Tuning a minibinder against a DUF4399 protein

The target is a DUF4399 domain-containing protein from Zetaproteobacteria, and the sequence used here may be just one domain of it.

Target sequence: MNIQESLSRVALIAVIFGLTACSEPKAPPHVSIVQPADGATVGQRFKVVMAVEGMKVRKAGEIVNGTGHFDLIVDGSAAPMGEVIFKDHQHLHYKDGQSEATLHLYPGKHSLTLQFANGLEKSYGQSLSHTISVTVK

Starting minibinder, 68 residues: SKVSDAELDAIAEEARRDPNAKYIFVENGADFDDDDDDDDDDNYETRGLYVELGGRSYFFSAKRPRAQ

Computed backbone of the complex, before any changes:
Amino acid sequence: MNIQESLSRVALIAVIFGLTACSEPKAPPHVSIVQPADGATVGQRFKVVMAVEGMKVRKAGEIVNGTGHFDLIVDGSAAPMGEVIFKDHQHLHYKDGQSEATLHLYPGKHSLTLQFANGLEKSYGQSLSHTISVTVK
Amino acid sequence: SKVSDAELDAIAEEARRDPNAKYIFVENGADFDDDDDDDDDDNYETRGLYVELGGRSYFFSAKRPRAQ
Repeated sequence: MNIQESLSRVALIAVIFGLTACSEPKAPPHVSIVQPADGATVGQRFKVVMAVEGMKVRKAGEIVNGTGHFDLIVDGSAAPMGEVIFKDHQHLHYKDGQSEATLHLYPGKHSLTLQFANGLEKSYGQSLSHTISVTVK
Repeated sequence: SKVSDAELDAIAEEARRDPNAKYIFVENGADFDDDDDDDDDDNYETRGLYVELGGRSYFFSAKRPRAQ
């Protein structure tokens, strides 16, 4: 049995497995509140930085596949898939494609839920949401 | 209710200083008024203030010229 022939077959198998191992399924899209950090203590005026991976930010107005904008929900929960997100003091719509905002909020413990929504304000559901807790002093 | 930009700032400062006021102030986000706000904002941005005080809810908004 030839050692060179054995090494050649091992190398060929490694290349095949290497290609398969490097070919992974795409990661699901997700959104995150980059700032503030979960559990942070903040003043009554603070910056919120929002990000999305696997989707593109676009102003509201029309549905474009793979795009959306950020909604920030104060003291509420993620909106179910396909539900139109309310416009009120707890559901802040960044419909012009903003990814940063300044929020003024009264003292206490609050939750912030980032929700991605399509161009007609329909929620992408809980899989494209992110909730943090902050303490406002 | 619609107010001037200066009036909104004054109300927001009053709310911030009142320990019994629960407020949310938004400078470039959701409209807190009824349906009267959708014909504007080429050169203006809308600011909104929600205040809960004494068991009552108050909504104020103002338009501010966009910077730049």

The site lay along the target's strand residues A101 to L105 and H91 to H93, together with V74, R45 and nearby loops. At the start, the binder's first strand paired with the backbone of target H104 and Y106, and the loop after it reached toward target K87 to L92. All structures and binding outcomes here came from computer prediction, not experiment.

Each mutant was made from the best binder so far, the incumbent, and compared with it.

The first mutant was A21I + F25D. Binder A21 only grazed target Y106, while F25 lay against target H104 and shared a backbone hydrogen bond with it. Predicted affinity fell, and the model could not place the binder reliably. Putting a charge where a ring had packed may have disturbed the strand pairing, though A21I could also have contributed.

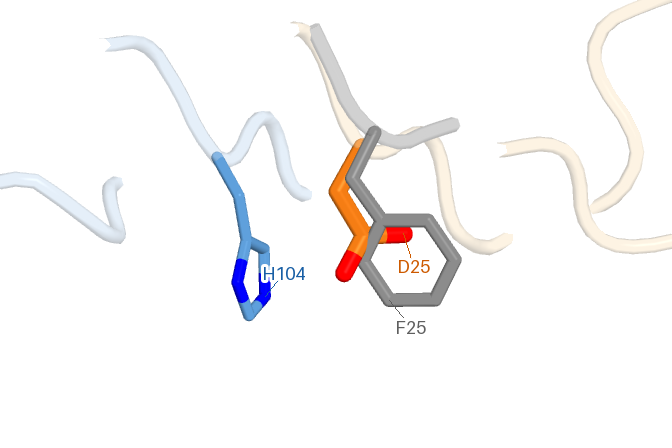
F25D beside target H104, with the old side chain in gray, the new one in orange and the target's residues in blue. The close-ups each come from a single predicted structure, whose polar contacts are dashed; the discussion ignores those that don't recur across predictions.

F25L + G29E changed the same phenylalanine, along with a loop glycine that brushed target H93. Predicted affinity held about level, so the starting design stayed. L25 kept both kinds of contact with target H104, suggesting that a nonaromatic hydrophobe can serve there. E29 formed a salt bridge with target K87 and a hydrogen bond to the H93 backbone, but binder F32 shifted from target L92 to K87, perhaps offsetting the gain.

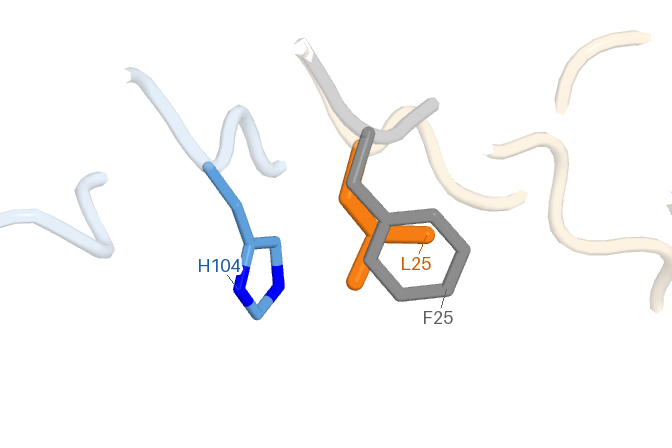
F25L next to target H104.

Next came D18N + F32M. Binder D18 had no lasting contact, and F32 rested on target D88, H89 and L92. Predicted affinity rose, making this the incumbent. M32 still packed on H89 and L92 and added a backbone hydrogen bond with D88, while binder N28 gained a hydrogen bond to target T102. Flexible methionine may have let the loop settle better, although N18, still out of contact, cannot be ruled out.

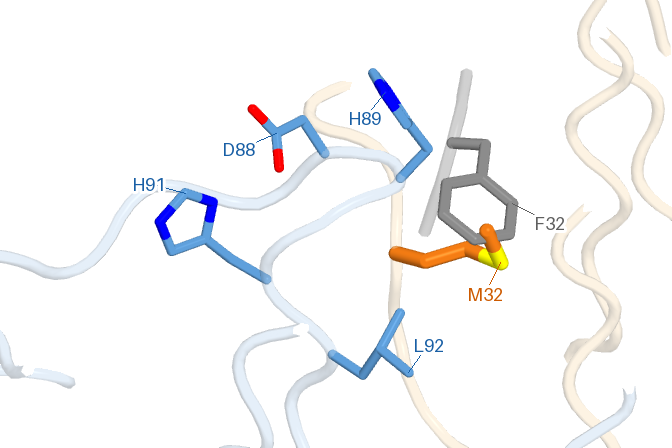
F32M with target D88, H89, H91 and L92, the old binder laid onto the new pose.

In E27H + D39E, binder E27 had been hydrogen bonded to target H104 and the T102 backbone, whereas D39 made no consistent contact. There was a steep fall in predicted affinity, with no trustworthy pose. The likelier cause was the loss of a carboxylate well suited to accepting a hydrogen bond from histidine.

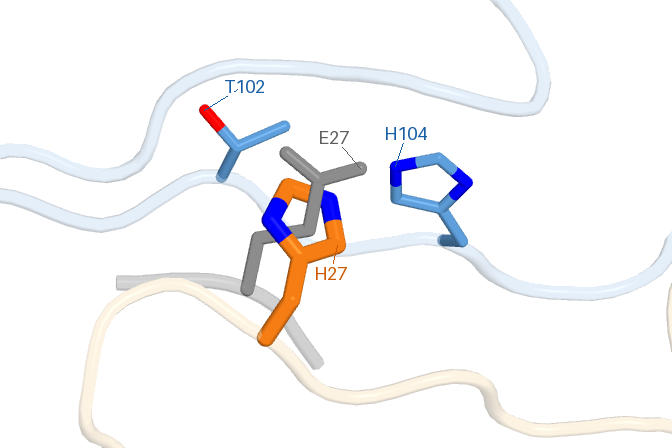
E27H near target T102 and H104.

I24T + M32L altered two hydrophobic contacts. Binder I24 sat against target V74, H89 and L105, and M32 against H89 and L92. Predicted affinity fell sharply, and no convincing complex emerged. Threonine is smaller and more polar than isoleucine, probably a poor match for that greasy patch, but branched leucine may also have fitted badly at 32.

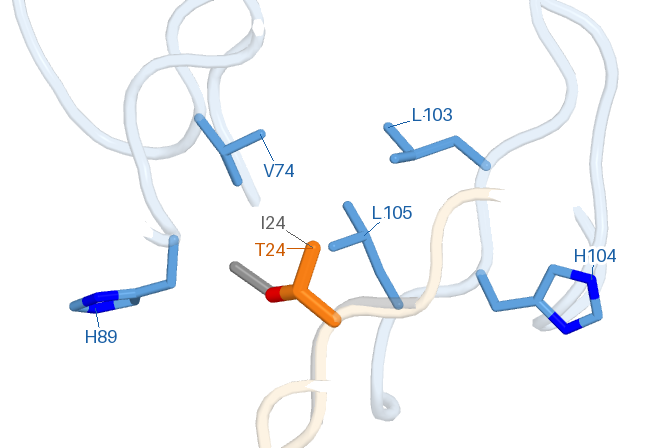
I24T among target V74, H89, L103, H104 and L105.

N28L + D38S replaced a loop asparagine that hydrogen bonded to both the side chain and backbone of target T102, plus an aspartate with no regular partner. This mutant's predicted affinity fell. L28 packed on target A101 and T102 but lost both bonds, and S38 found no partner either. Position 28 seemed to need a side chain capable of hydrogen bonding.

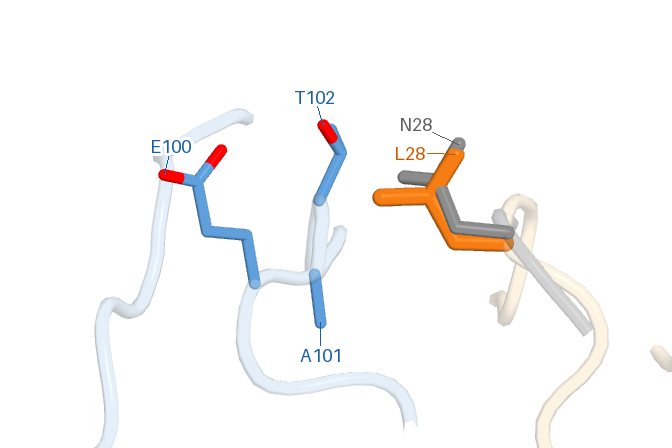
N28L alongside target E100, A101 and T102.

R16N + D34M followed. From the binder's helix, R16 hydrogen bonded to target H104 while sitting close to the like charge of target R45; D34 barely reached target K87. Predicted affinity fell a long way, and the pose became uncertain. Arginine's reach may have been worth more than any repulsion cost, though a hydrophobe in the acidic loop could have hurt too.

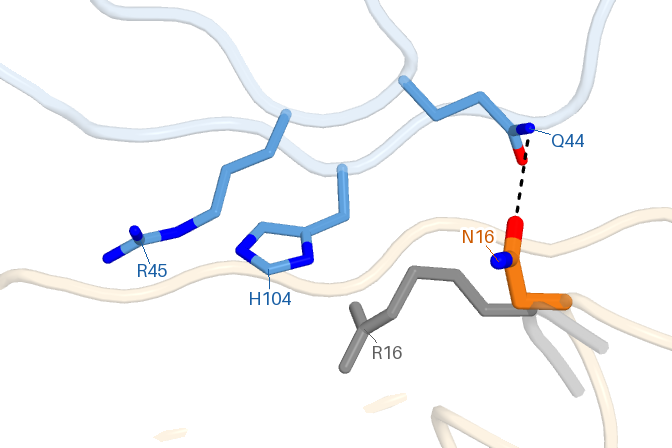
R16N with target Q44, R45 and H104.

D38E + D39E lengthened two acidic loop residues, neither in steady touch with the target. Predicted affinity was essentially unchanged, and the incumbent remained. The glutamates also stayed clear of the interface, as might be expected of such conservative swaps.

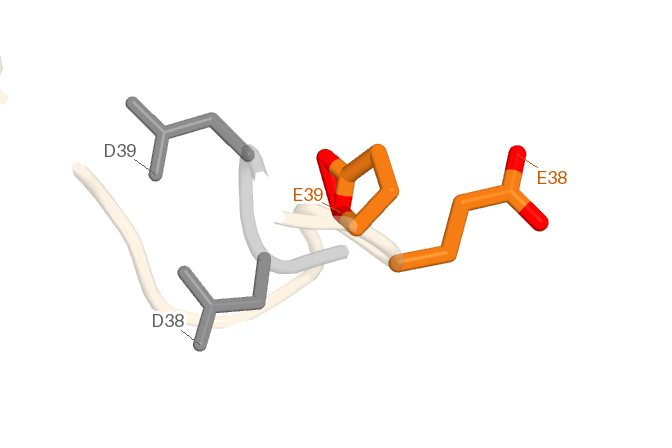
D38E and D39E, the old binder laid onto the new pose, with no target residue close enough to draw.

With K22F + D33E, the residues replaced were a strand lysine lying on target Y106 and an aspartate skimming target K87. The result was a fall in predicted affinity. F22 and E33 kept much the same contacts, while binder N28 lost a hydrogen bond to target T102. Pairing two aromatic rings brought no evident benefit, and the local contacts did little to explain the decline.

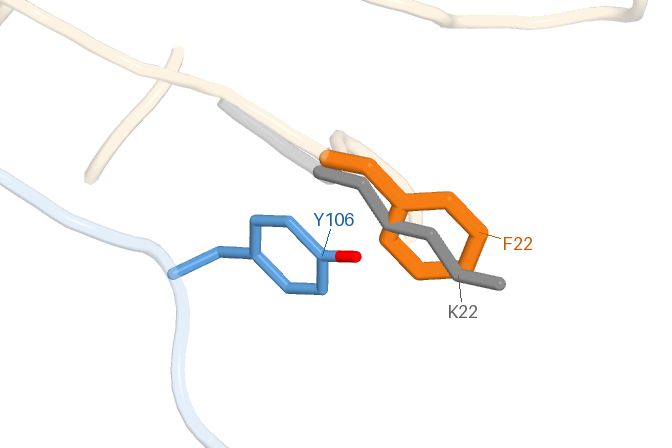
K22F against target Y106.

N28D + D33A returned to the binder asparagine that bonded to target T102 and Q98, and to the aspartate at the fringe of target K87. Predicted affinity rose, and both mutations were carried forward. D28 packed on A101 and T102 and kept the bond to the T102 backbone, but lost the other two; A33 remained marginal. Aspartate, unlike leucine, can accept a backbone hydrogen bond, which may explain its being tolerated, but the contacts did not account for the gain.

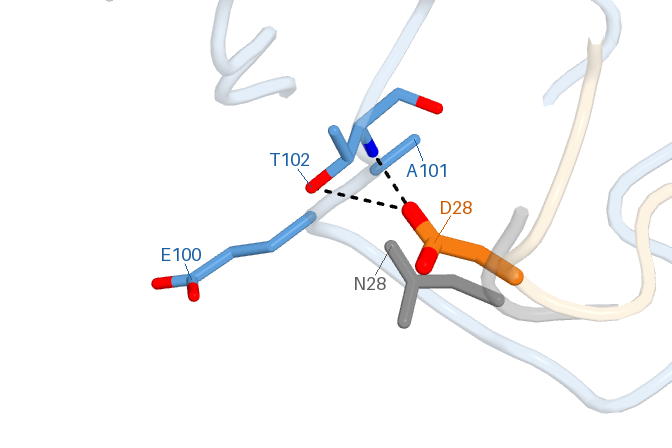
N28D beside target E100, A101 and T102.

R66F stood alone, replacing an arginine near the binder's C terminus that formed a salt bridge with target D96. Predicted affinity fell. F66 made no stable contact, so the lost charge pair was the probable reason.

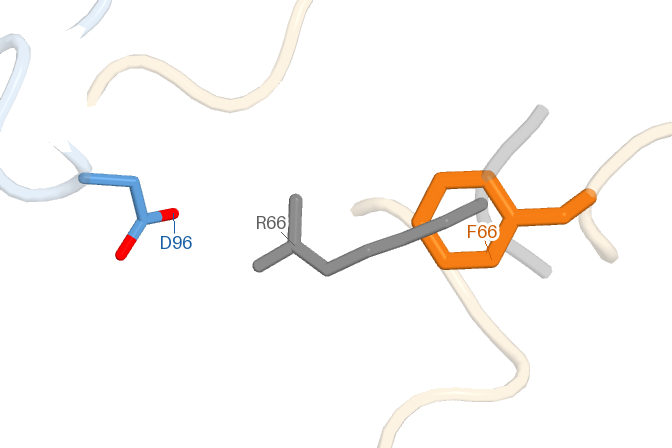
R66F and target D96.

Y23F + D28N removed a hydroxyl and restored the earlier asparagine. Binder Y23 had hydrogen bonded to target Q44 and packed along H104, L105 and Y106, while D28 held the target's T102 backbone. Here predicted affinity fell. F23 kept the packing and backbone pairing but merely leaned on Q44, and N28 lost hold of T102, only brushing target Q98. Either lost bond could have been responsible.

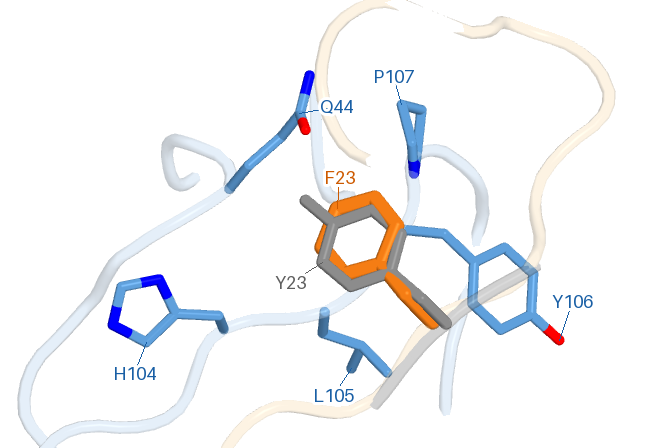
Y23F with target Q44, H104, L105, Y106 and P107.

F25S + E27F changed two binder residues that met target H104. F25 packed on it, and E27 hydrogen bonded to it while now also forming a salt bridge with target R45. The fall in predicted affinity was large, leaving no dependable pose. Serine offers little packing surface and phenylalanine cannot pair with a charge, so both mutations plausibly did harm.

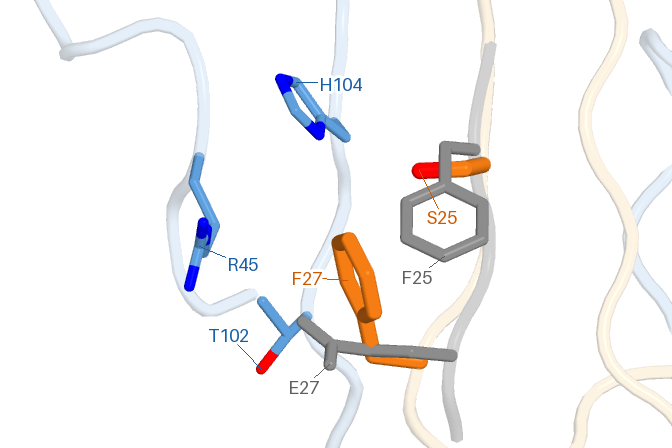
F25S and E27F near target R45, T102 and H104.

A30M enlarged a loop alanine that was tucked against target Y94. Predicted affinity fell. M30 touched target L92 as well as Y94, but binder M32 lost a backbone hydrogen bond it had been making with target H89. The extra bulk may have nudged the loop out of position.

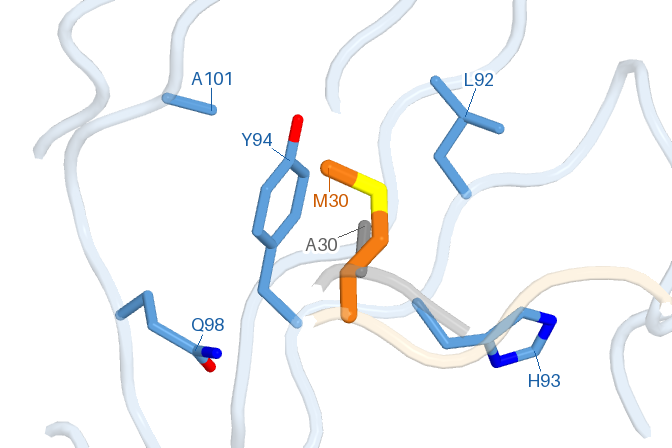
A30M among target L92, H93, Y94, Q98 and A101.

Y50N shrank a tyrosine on the binder's second strand that packed on target H89. A fall in predicted affinity followed. N50 still reached H89, but a small amide presumably covered the histidine less well than a broad ring.

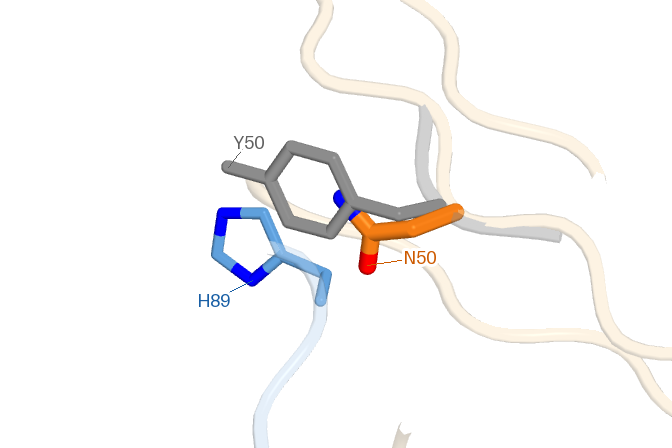
Y50N next to target H89.

E45I, also on the binder's second strand, replaced a glutamate with no persistent target contact. Predicted affinity rose, giving a new incumbent. I45 made no contact either, and binder E27 even lost its salt bridge with target R45, so the interface offered no explanation. Isoleucine favors strands and may have steadied the binder's own fold.

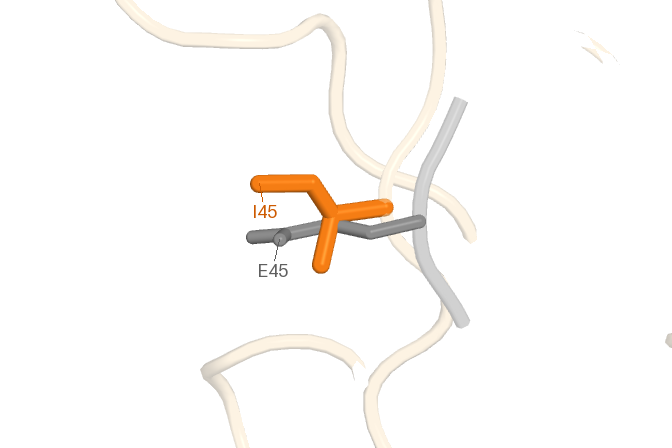
E45I, with no target residue near enough to be shown.

Y23F + V26A again took the hydroxyl from the binder tyrosine bonded to target Q44, and trimmed a valine that packed on target L92. Predicted affinity rose, and the pair was kept. F23 packed as it had before, and A26 only lightly touched the target. Binder I24 now reached L92, and E27 regained its salt bridge with target R45 and its backbone bond with T102. The smaller alanine may have let the strand seat more closely, though V26A was never tested alone.

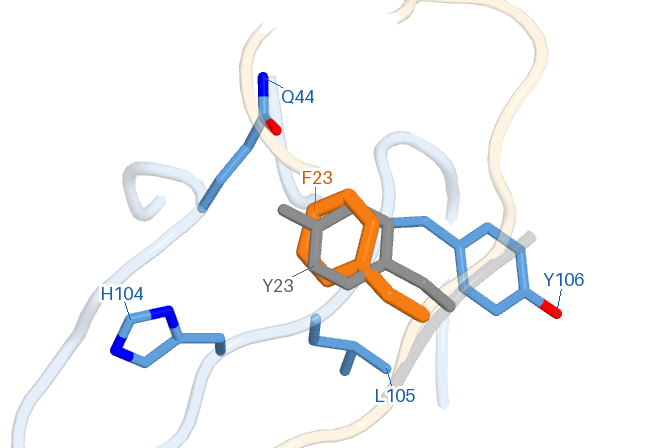
Y23F against target Q44, H104, L105 and Y106.

Y50N was tried on this new background, where the binder's tyrosine still lay on target H89. Predicted affinity fell again. N50 added a hydrogen bond to H89, but binder I24 lost contact with target H89 and L92, and D31 lost a salt bridge with target K87. The ring probably supported the surrounding packing in a way one hydrogen bond could not.

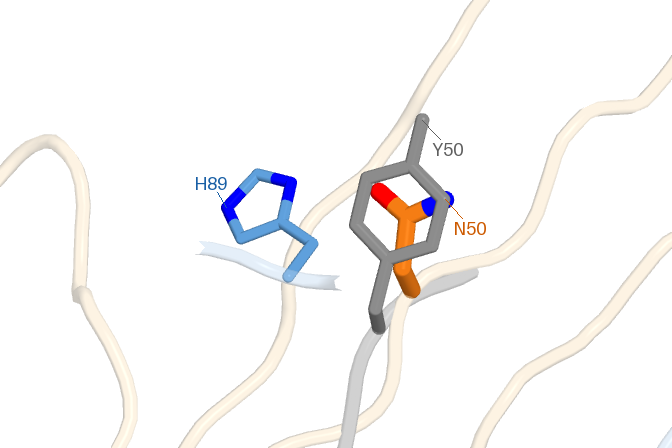
Y50N beside target H89.

The best design overall carried D18N + Y23F + V26A + N28D + F32M + D33A + E45I. Its predicted affinity was far above that of the start, and its interface was modelled with confidence.

Final sequence: SKVSDAELDAIAEEARRNPNAKFIFAEDGADMADDDDDDDDDNYITRGLYVELGGRSYFFSAKRPRAQ

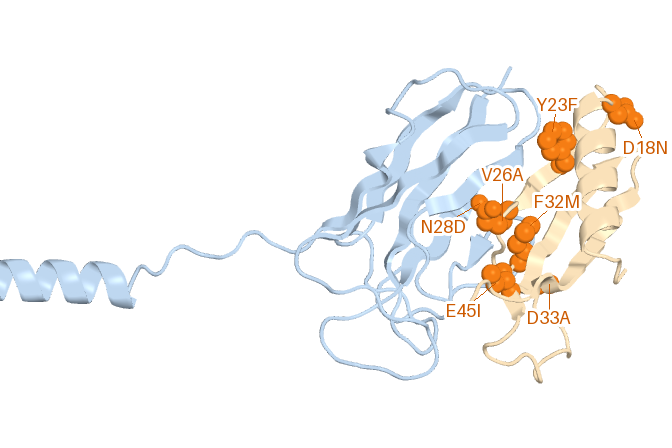
The final complex, with the target in pale blue, the binder in pale orange and side chains that differ from the start as orange spheres.

For this target, the predictions favored a binder strand paired with the backbone of target T102, H104 and Y106. Along it, they favored a ring at binder 23 over target H104 to Y106, isoleucine at 24 against target V74, H89, L92 and L105, and phenylalanine or leucine at 25 on target H104. In the following loop, the preferred design had glutamate at 27 for target R45 and H104, aspartate at 28 for target T102, and methionine at 32 on target H89 and L92. Several of these preferences rested on paired mutations and remain tentative.

Single mutations gave firmer support to a small residue at binder 30, tyrosine at 50 over target H89, arginine at 66 opposite target D96, and isoleucine at 45, away from the interface. The predictions argued against bulk at 30, a small amide at 50 and losing the charge at 66. They also suggested avoiding small polar residues at binder 24 and 25, a hydrophobe at 28, and replacing R16 or E27, even when a substitution seems to promise extra contact.